# Mutations in a nanobody designed against a MoaD family protein

The target, a MoaD family protein from Eubacteriales: MIEIRLKTILGIVNLVGGLKEQKVYIEQDARVFDLLEILVLKYGHEFKQKIFDDSMEINRGIAMFINGRNIYALDGLKTKLCLGDEFLIFPPVGGG

The starting nanobody, numbered sequentially along its chain: QVQLQESGGGLVQPGGSLRLSCAASGFTIKDYDLRWYRQAPGEEREFVAFIEYGGSLINYADSVKGRFTISRDNGKNTLYLQMNSLKPEDTAVYFCVARQFDDPASWGQGTQVTVSS

Modelled complex:
């Protein structure tokens, strides 16, 4: 198991237990998608609907960052996470 | 070469059941998220069901929830859709889809399901 720091903002905070920042423990070879699956299983339907559309594709406007870099500048959902990484989920902007 | 082939479609009366299969060749499904889509004549393709590569996360379109069951058998390299309590509205060509994370998806050719009295 490796420890990462999950950071959330705005409307996502209440969907993850009201925590703007929390430690999450994942398998050593886990990728971004694996982390999202863990969070869906832990926090349930409202979190799932925020991140994924009905077909289980990432909703438009959701952005995800590892240590300040957008995951799509890396390997997208298959980007591997490392011990001590900061993972930020950023909700859609412009509708607020 | 990556290929998906659906089978098990056909004509069935309302209230009946069908089991669709999707056999994969040229790759192993164990590392792939698997989906069923359907498309009725003149309509856009519609999501039906999802099963994640590890099997723990499953999702259904509201229109089929409680009636359809998606499953996977990695040993047989096959995806299934059990369709119960079929309605005329379920009439469509059904496609299986395999996708590894956000890589391009691989689509089957489709199998026709017709629900009619």
């Amino acid at each position: 198991m490796i420890e990462i720091r999950l950071k959330t903002i705005l409307g996502i905070v209440n969907l993850v237990g009201g925590l703007k920042e929390q430690k999450v423990y994942i398998e050593q070879d886990a990728r971004v998608f694996d982390l999202l699956e863990i969070l869906v299983l832990k926090y349930g339907h409202e979190f799932k609907q925020k991140i994924f559309d009905d077909s289980m594709e990432i909703n438009r406007g959701i952005a995800m960052f590892i240590n300040g870099r957008n995951i799509y500048a890396l390997d997208g959902l298959k980007t591997k996470l490392c011990l001590g990484d900061e993972f930020l989920i950023f909700p859609p902007v412009g509708g607020g | 070469q990556v290929q998906l082939q659906e089978s098990g479609g056909g004509l069935v009366q309302p209230g009946g059941s069908l089991r669709l299969s999707c056999a994969a060749s040229g790759f192993t499904i164990k590392d792939y998220d698997l989906r069923w889509y359907r498309q009725a004549p003149g309509e856009e393709r519609e999501f039906v069901a999802f099963i994640e590569y590890g099997g723990s996360l499953i999702n259904y379109a509201d229109s089929v929830k409680g009636r359809f069951t998606i499953s996977r058998d990695n040993g047989k390299n096959t995806l299934y859709l059990q369709m119960n309590s079929l309605k005329p509205e379920d009439t469509a060509v059904y496609f299986c889809v395999a996708r590894q994370f956000d890589d391009p998806a691989s689509w089957g050719q489709g199998t026709q399901v017709t629900v009619s009295s």

All structures and outcomes described here were computed rather than measured, and real binding may differ.

## Phenylalanine in place of Glu52

Glu52, in the binder's CDR2, rested against the target's Glu37, which put like charges close together. In the variant with phenylalanine here, predicted recognition of the target was improved over the starting design.

The ring packed against both Phe33 and Glu37 of the target. In this setting, exchanging a repulsive charge for an aromatic contact probably helped. The variant became the baseline, the design on which further mutations were made.

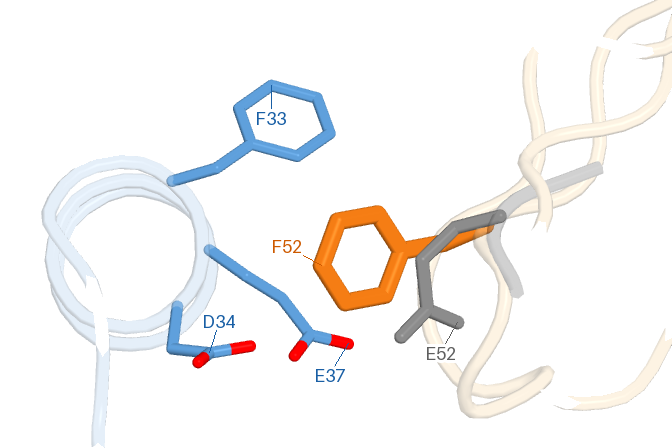
Phenylalanine in place of Glu52 near the target's Phe33, Asp34 and Glu37, with the old side chain gray, the new one orange and target residues blue. Only one of the repeated predictions is pictured each time, with dashes for its possible hydrogen bonds; the discussion ignores those that don't recur across predictions.

## Glutamate in place of Asp33

The binder's Asp33, in CDR1, lay against the target's Phe33. When glutamate was introduced, modelled binding was essentially unchanged.

The longer side chain touched the same ring and found no new partner, so its extra reach apparently offered little. Asp33 was kept.

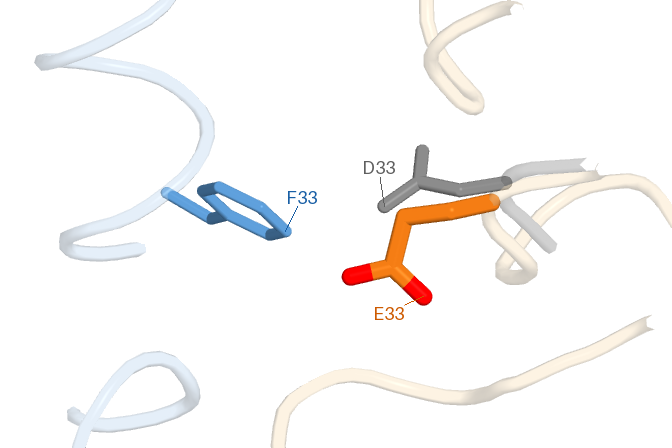
Glutamate in place of the binder's Asp33, beside the target's Phe33.

## Glycine in place of Ser56

Ser56, in CDR2, only grazed the target's Glu37 and Leu41. The computed outcome of replacing it with glycine was no real change in binding.

The glycine backbone made a hydrogen bond to the target's Glu37. The serine side chain had probably contributed little, and the baseline stayed as it was.

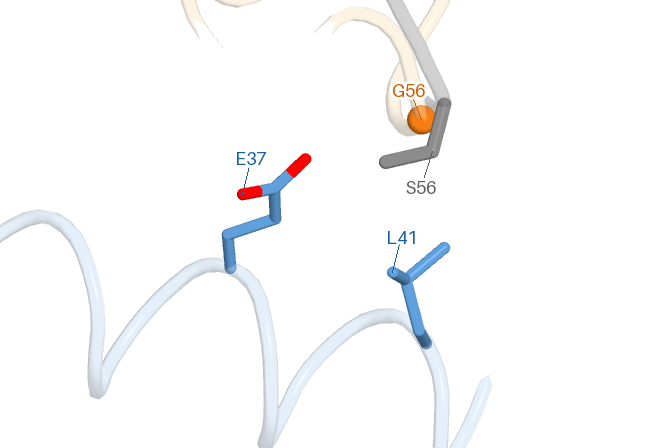
Glycine in place of Ser56, with the target's Glu37 and Leu41.

## Tyrosine in place of Arg35

The binder's Arg35, in CDR1, donated hydrogen bonds to the backbone of the target's Ser55 and Met56 and formed a salt bridge with its Glu57. With tyrosine here, predicted affinity fell sharply.

The variant could not be placed reliably on the target. Arginine's guanidinium group can serve backbone carbonyls and a carboxylate at once, and a neutral ring was presumably unable to take over that role. The mutation was discarded.

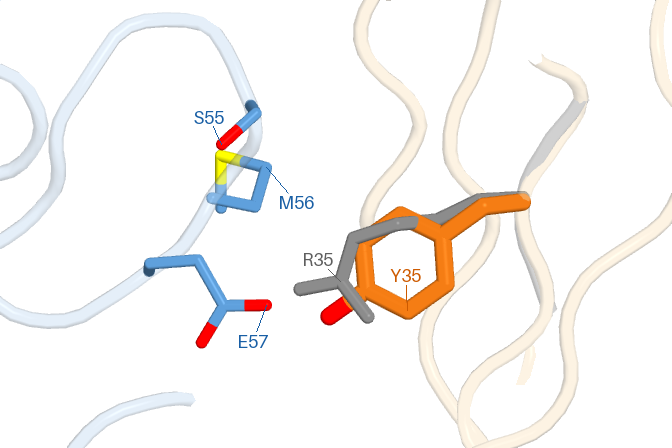
Tyrosine in place of Arg35, laid onto the earlier design's pose beside the target's Ser55, Met56 and Glu57.

## Arginine in place of Ser56 and lysine in place of Arg99

Ser56 had only its light contact with the target's Glu37 and Leu41, while Arg99, in CDR3, formed a salt bridge with the target's Glu57. With arginine at 56 and lysine at 99, the nanobody was predicted to be a better binder than the baseline.

Arg56 lay along the target's Glu37 and Leu41 and paired its charge with Glu37. Lys99 preserved the salt bridge to the target's Glu57 and also packed against it. Elsewhere, the binder's Asp103 lost its salt bridge to the target's Lys78. Long, positive side chains plausibly suited these acidic sites, but the gain could not be assigned to either mutation alone. Both were carried into the new baseline.

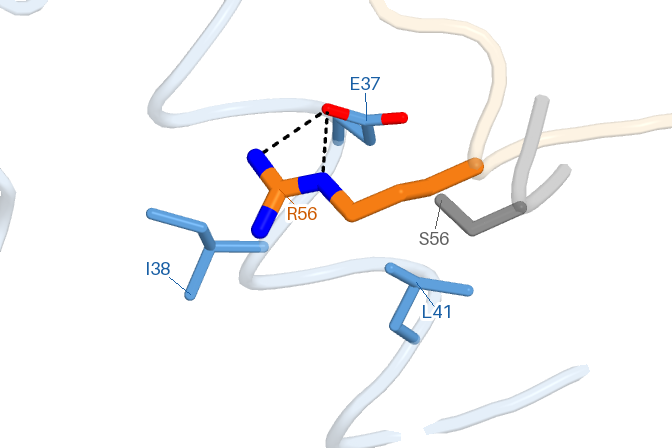
Arginine in place of Ser56, with the target's Glu37, Ile38 and Leu41.

## Asparagine in place of Asp33

The binder's Asp33 still rested on the target's Phe33. For asparagine at this position, the prediction was no difference in binding.

The amide made the same contact. Taken with the glutamate variant, this suggested that neither the charge nor the exact length was critical. Asp33 remained.

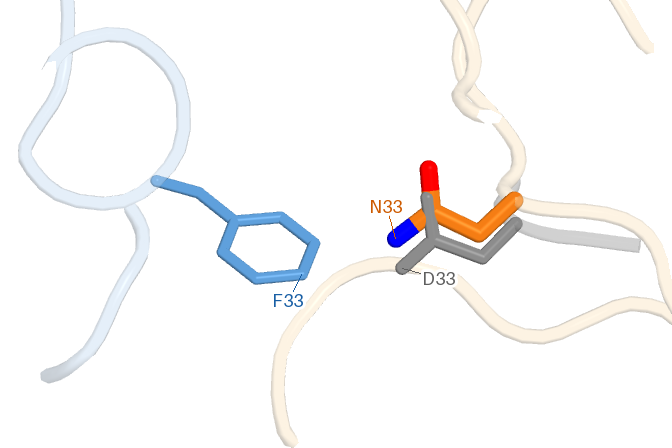
Asparagine in place of the binder's Asp33, beside the target's Phe33.

## Tyrosine in place of Phe52

The binder's Phe52 packed against the target's Phe33 and Glu37. In the tyrosine variant, modelled recognition was poorer than in the baseline.

Tyrosine kept that packing and added a hydrogen bond to the target's Asp34, and the salt bridge from the binder's Asp103 to the target's Lys78 returned. These contacts did not explain the loss, and they showed that an added hydrogen bond need not improve a design. Phe52 was retained.

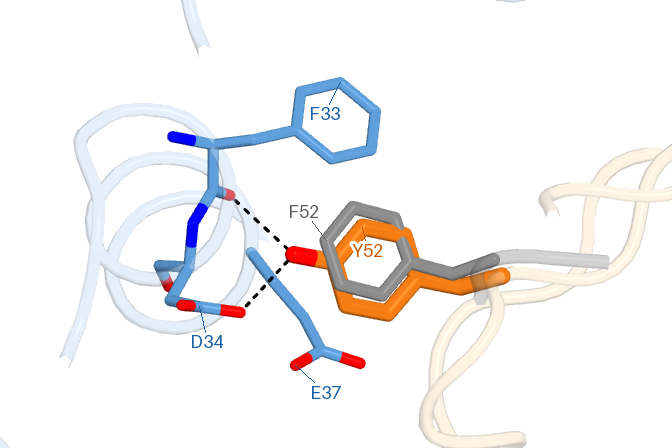
Tyrosine in place of Phe52, with the target's Phe33, Asp34 and Glu37.

## Phenylalanine in place of Arg35

Arg35 linked the binder to the backbone of the target's Ser55 and Met56 and to the charge of its Glu57. When phenylalanine was introduced, predicted binding was greatly weakened.

No dependable arrangement of the complex emerged. Phenylalanine has neither a charge nor a side-chain hydrogen bond donor, so it probably left this polar loop unsatisfied. Arg35 stayed.

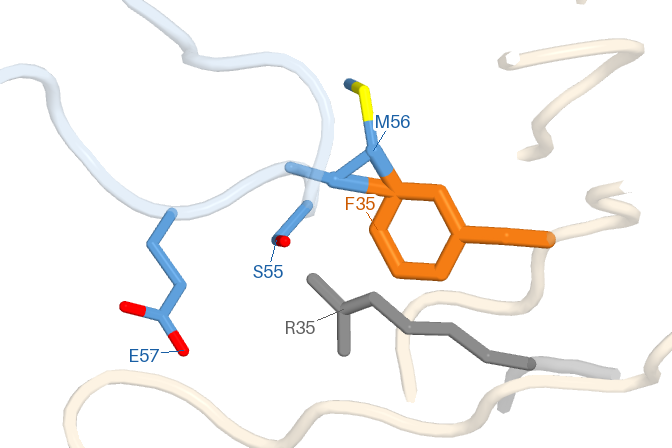
Phenylalanine in place of Arg35, with the target's Ser55, Met56 and Glu57.

## Isoleucine in place of Asp102

Asp102, in CDR3, packed against the target's Tyr72 and Leu77 and formed hydrogen bonds with Tyr72 and the backbone of Leu77. The computed outcome of placing isoleucine here was a large loss of binding.

The variant's position on the target became uncertain. Although tyrosine and leucine offer nonpolar surface, the site seemed to depend on a side chain that could accept their hydrogen bonds, which isoleucine cannot do. The baseline was unchanged.

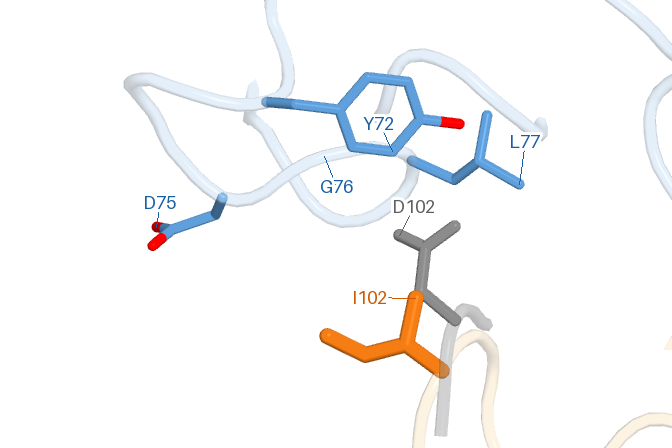
Isoleucine in place of Asp102, with the target's Tyr72, Asp75, Gly76 and Leu77.

## Asparagine in place of Tyr53 and glutamate in place of Phe101

Tyr53, in CDR2, lay against the target's Phe33 and made a hydrogen bond to its Asp34. Phe101, in CDR3, sat among the target's Arg31, Phe33, Leu77 and Lys78. With asparagine at 53 and glutamate at 101, predicted affinity dropped steeply.

No trustworthy complex was obtained. The mutations together removed aromatic packing around the target's Phe33, a likely cause of the loss, and the nearby positive residues apparently did not make glutamate a sufficient substitute. Their separate effects were unknown, and neither was kept.

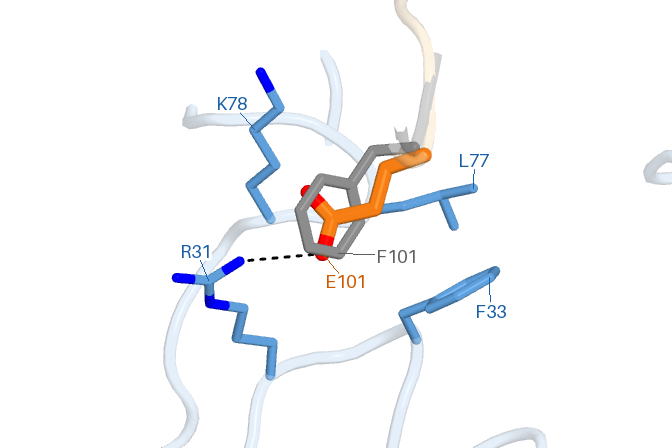
Glutamate in place of Phe101, with the target's Arg31, Phe33, Leu77 and Lys78.

## Alanine in place of Arg35 and methionine in place of Arg56

The binder's Arg35 engaged the target's loop from Ser55 to Glu57, and its Arg56 lay on the target's Glu37 and Leu41, with a salt bridge to Glu37. Carrying alanine at 35 and methionine at 56, the nanobody was expected to be a far poorer binder than the baseline.

How it would sit on the target was unresolved. Each mutation removed a positive charge facing a glutamate. The earlier variants made the loss of Arg35 a plausible cause, but methionine could not be judged separately. Both arginines were retained.

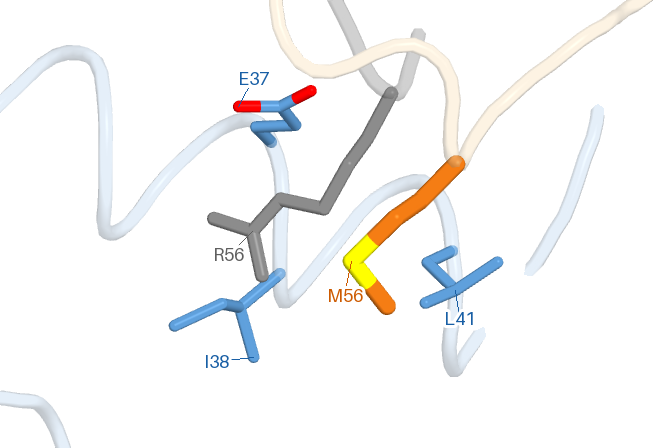
Methionine in place of Arg56, with the target's Glu37, Ile38 and Leu41.

## Serine in place of Thr28

Thr28, in CDR1, had no lasting contact with the target. For serine here, the modelled verdict was no difference in binding.

Serine also stayed clear of the target, so the missing methyl group presumably had little to affect. Thr28 was kept.

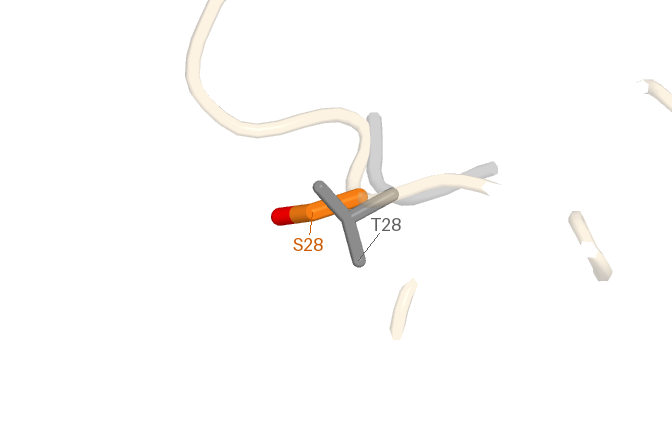
Serine in place of Thr28, with no target residue close enough to be drawn.

## Tyrosine in place of Gln100

Gln100, in CDR3, made no consistent contact with the target. In the tyrosine variant, predicted recognition was improved over the baseline.

The ring brushed the target's Arg31 and Lys78, and the binder's Tyr53 gained packing against the target's Asp34. Aromatic rings can lie favorably against basic side chains, but these contacts were too light to explain the gain fully, and an indirect effect on the loops was possible. This variant became the baseline.

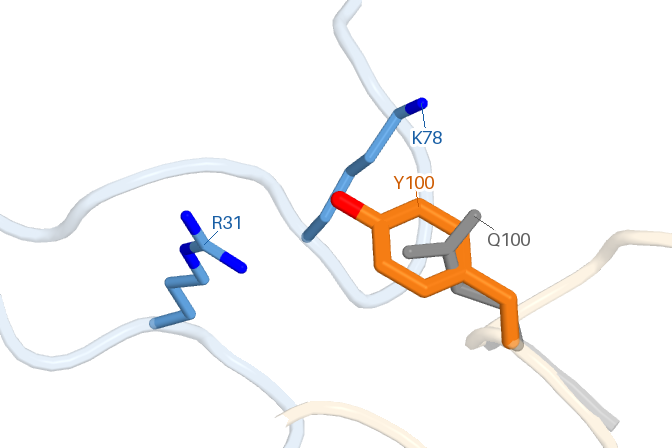
Tyrosine in place of Gln100, with the target's Arg31 and Lys78.

## Glutamate in place of Phe52

Phe52 lay against the target's Phe33 and Glu37, now in a binder that also carried Arg56, Lys99 and Tyr100. When the original glutamate was reintroduced, computed binding was left essentially unchanged.

Glu52 touched both target residues and again brought its charge close to Glu37. The binder's Tyr100 gained a hydrogen bond to the target's Arg31, and its Asp103 regained the salt bridge to the target's Lys78. Meanwhile, Tyr53 lost its packing on the target's Asp34, and the backbone of the binder's Arg56 and Leu57 lost hydrogen bonds to the target's Glu37.

These shifts may have cancelled, or Arg56 may have softened the repulsion. The earlier advantage of phenylalanine thus appeared to depend on the surrounding sequence. Phe52 stayed in the baseline.

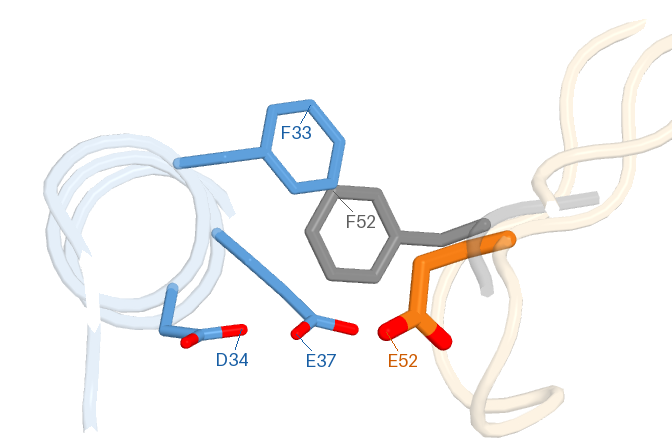
Glutamate in place of Phe52, with the target's Phe33, Asp34 and Glu37.

## Asparagine in place of Arg35

The binder's Arg35 still held the backbone of the target's Ser55 and Met56 and paired with its Glu57. The predicted outcome of substituting asparagine was a loss of binding.

Asn35 only just reached the target's Ser55. The binder's Tyr53 and Lys99 also lost their packing on the target's Asp34 and Glu57, respectively. Polarity alone was apparently insufficient without arginine's length and charge, and the mutation was dropped.

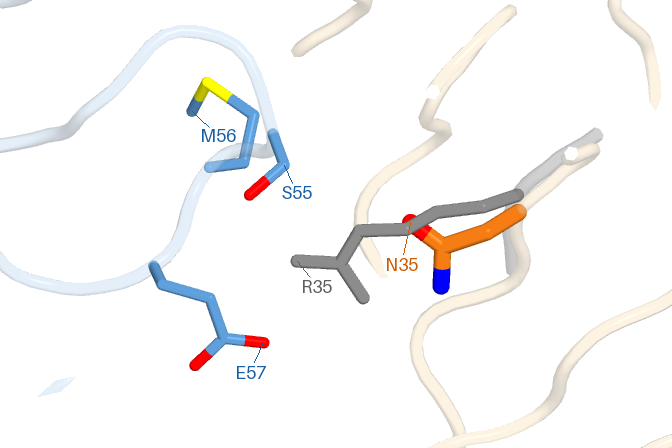
Asparagine in place of Arg35, with the target's Ser55, Met56 and Glu57.

## Tryptophan in place of Phe101

The binder's Phe101 was nestled among the target's Arg31, Phe33, Leu77 and Lys78. With tryptophan here, modelled affinity was far lower.

Tryptophan touched the same residues, so the contacts alone did not account for the loss. The site may have fitted a phenyl ring closely and accepted the larger indole poorly. Phe101 remained.

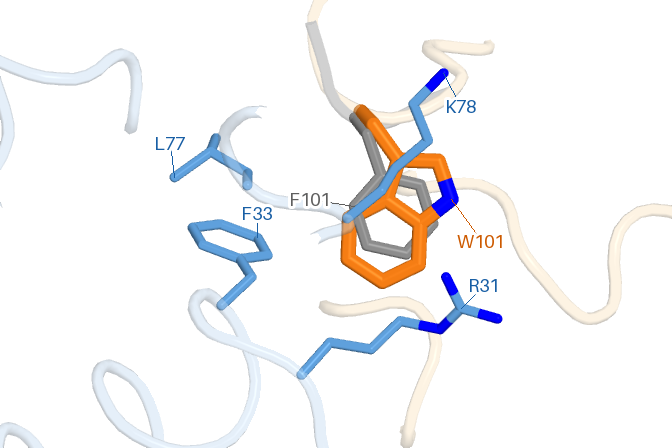
Tryptophan in place of Phe101, with the target's Arg31, Phe33, Leu77 and Lys78.

## Serine in place of Gly55 and serine in place of Asp102

Gly55, in CDR2, lightly touched the target's Glu37, while Asp102 packed against and hydrogen-bonded to the target's Tyr72 and Leu77. With serine at both positions, the nanobody was predicted to be a much poorer binder than the baseline.

The binder's Ser55 made no steady contact, and Ser102 only skimmed the target's Tyr72 and Leu77. Tyr53 lost its packing on the target's Asp34, and the Arg56 backbone lost its hydrogen bond to the target's Glu37. The missing carboxylate was a likely contributor, as in the isoleucine variant, though replacing glycine could also have disturbed CDR2. Neither mutation was kept.

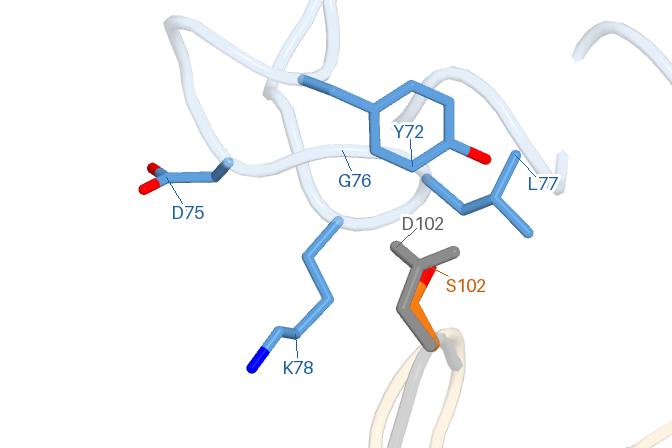
Serine in place of Asp102, with the target's Tyr72, Leu77, Lys78 and their neighbors.

## Serine in place of Gly54

Gly54, in CDR2, had no persistent contact with the target. For serine at this position, the prediction was better binding.

The binder's Ser54 made a hydrogen bond to the target's Glu37, while the backbone of its Arg56 and Leu57 gave up their bonds to that glutamate. A small hydroxyl donor may have served the carboxylate better, or serine may have steadied the loop. The variant became the baseline.

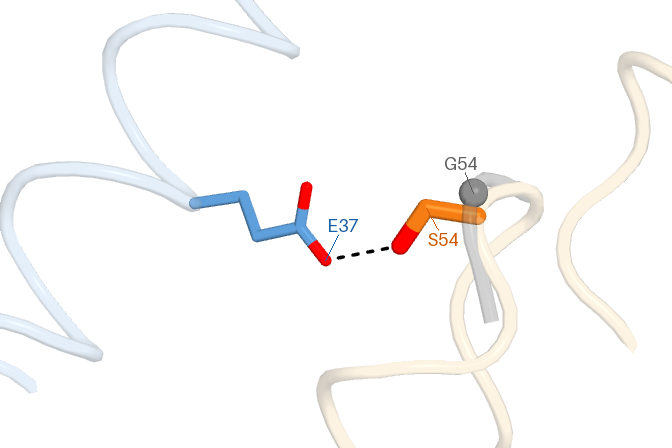
Serine in place of Gly54, beside the target's Glu37.

## Leucine in place of Ile29

Ile29, in CDR1, did not regularly touch the target. In the leucine variant, computed recognition was about equal to that of the baseline.

Leucine likewise made no steady contact, and this conservative exchange probably left the interface undisturbed. Ile29 was kept.

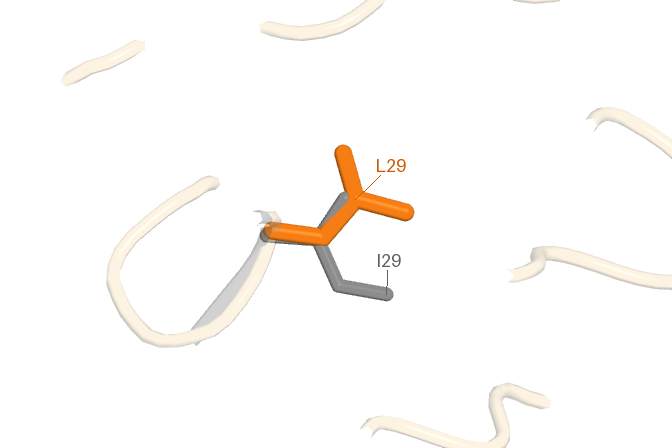
Leucine in place of Ile29, with no target residue close enough to be drawn.

## The final design and what the target favors

The best design carried Phe52, Ser54, Arg56, Lys99 and Tyr100. It was predicted to bind far better than the starting nanobody, and its interface was modelled with confidence.

Its sequence: QVQLQESGGGLVQPGGSLRLSCAASGFTIKDYDLRWYRQAPGEEREFVAFIFYSGRLINYADSVKGRFTISRDNGKNTLYLQMNSLKPEDTAVYFCVAKYFDDPASWGQGTQVTVSS

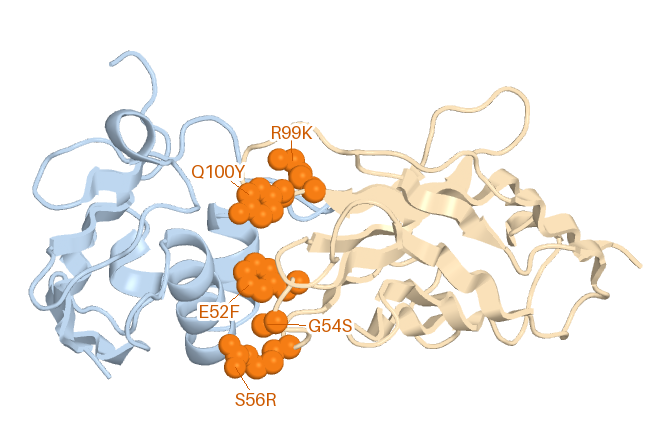
The whole final complex, with the target pale blue, the binder pale orange and the side chains that differ from the start as orange spheres.

The predictions favored a binder anchored by Arg35, Phe101 and Asp102. Position 35 called for a long, positive hydrogen bond donor facing the target's loop from Ser55 to Glu57. Position 101 suited a phenyl ring beside the target's Phe33 and Leu77, and position 102 a carboxylate reaching the target's Tyr72 and the backbone of its Leu77.

Around these anchors, the predictions favored aromatic packing on the target's Phe33 and complementary partners for its glutamates: the binder's Ser54 and Arg56 for Glu37, and Lys99 for Glu57, although Arg56 and Lys99 were only introduced together. Tyr100 helped without a firm contact of its own, and the benefit of Phe52 depended on context. Some contacts were never tested by mutation, including those of the binder's Phe47, Phe50, Leu57 and Asn59 with the target's loop from Asp54 to Met56, and a salt bridge in the final design from the binder's Asp31 to the target's Arg31.

Conservative mutations at binder positions 28, 29 and 33 were tolerated without predicted gain. The predictions argued against aromatic or short, neutral side chains at 35, tyrosine at 52, a larger ring at 101 and removal of the carboxylate at 102.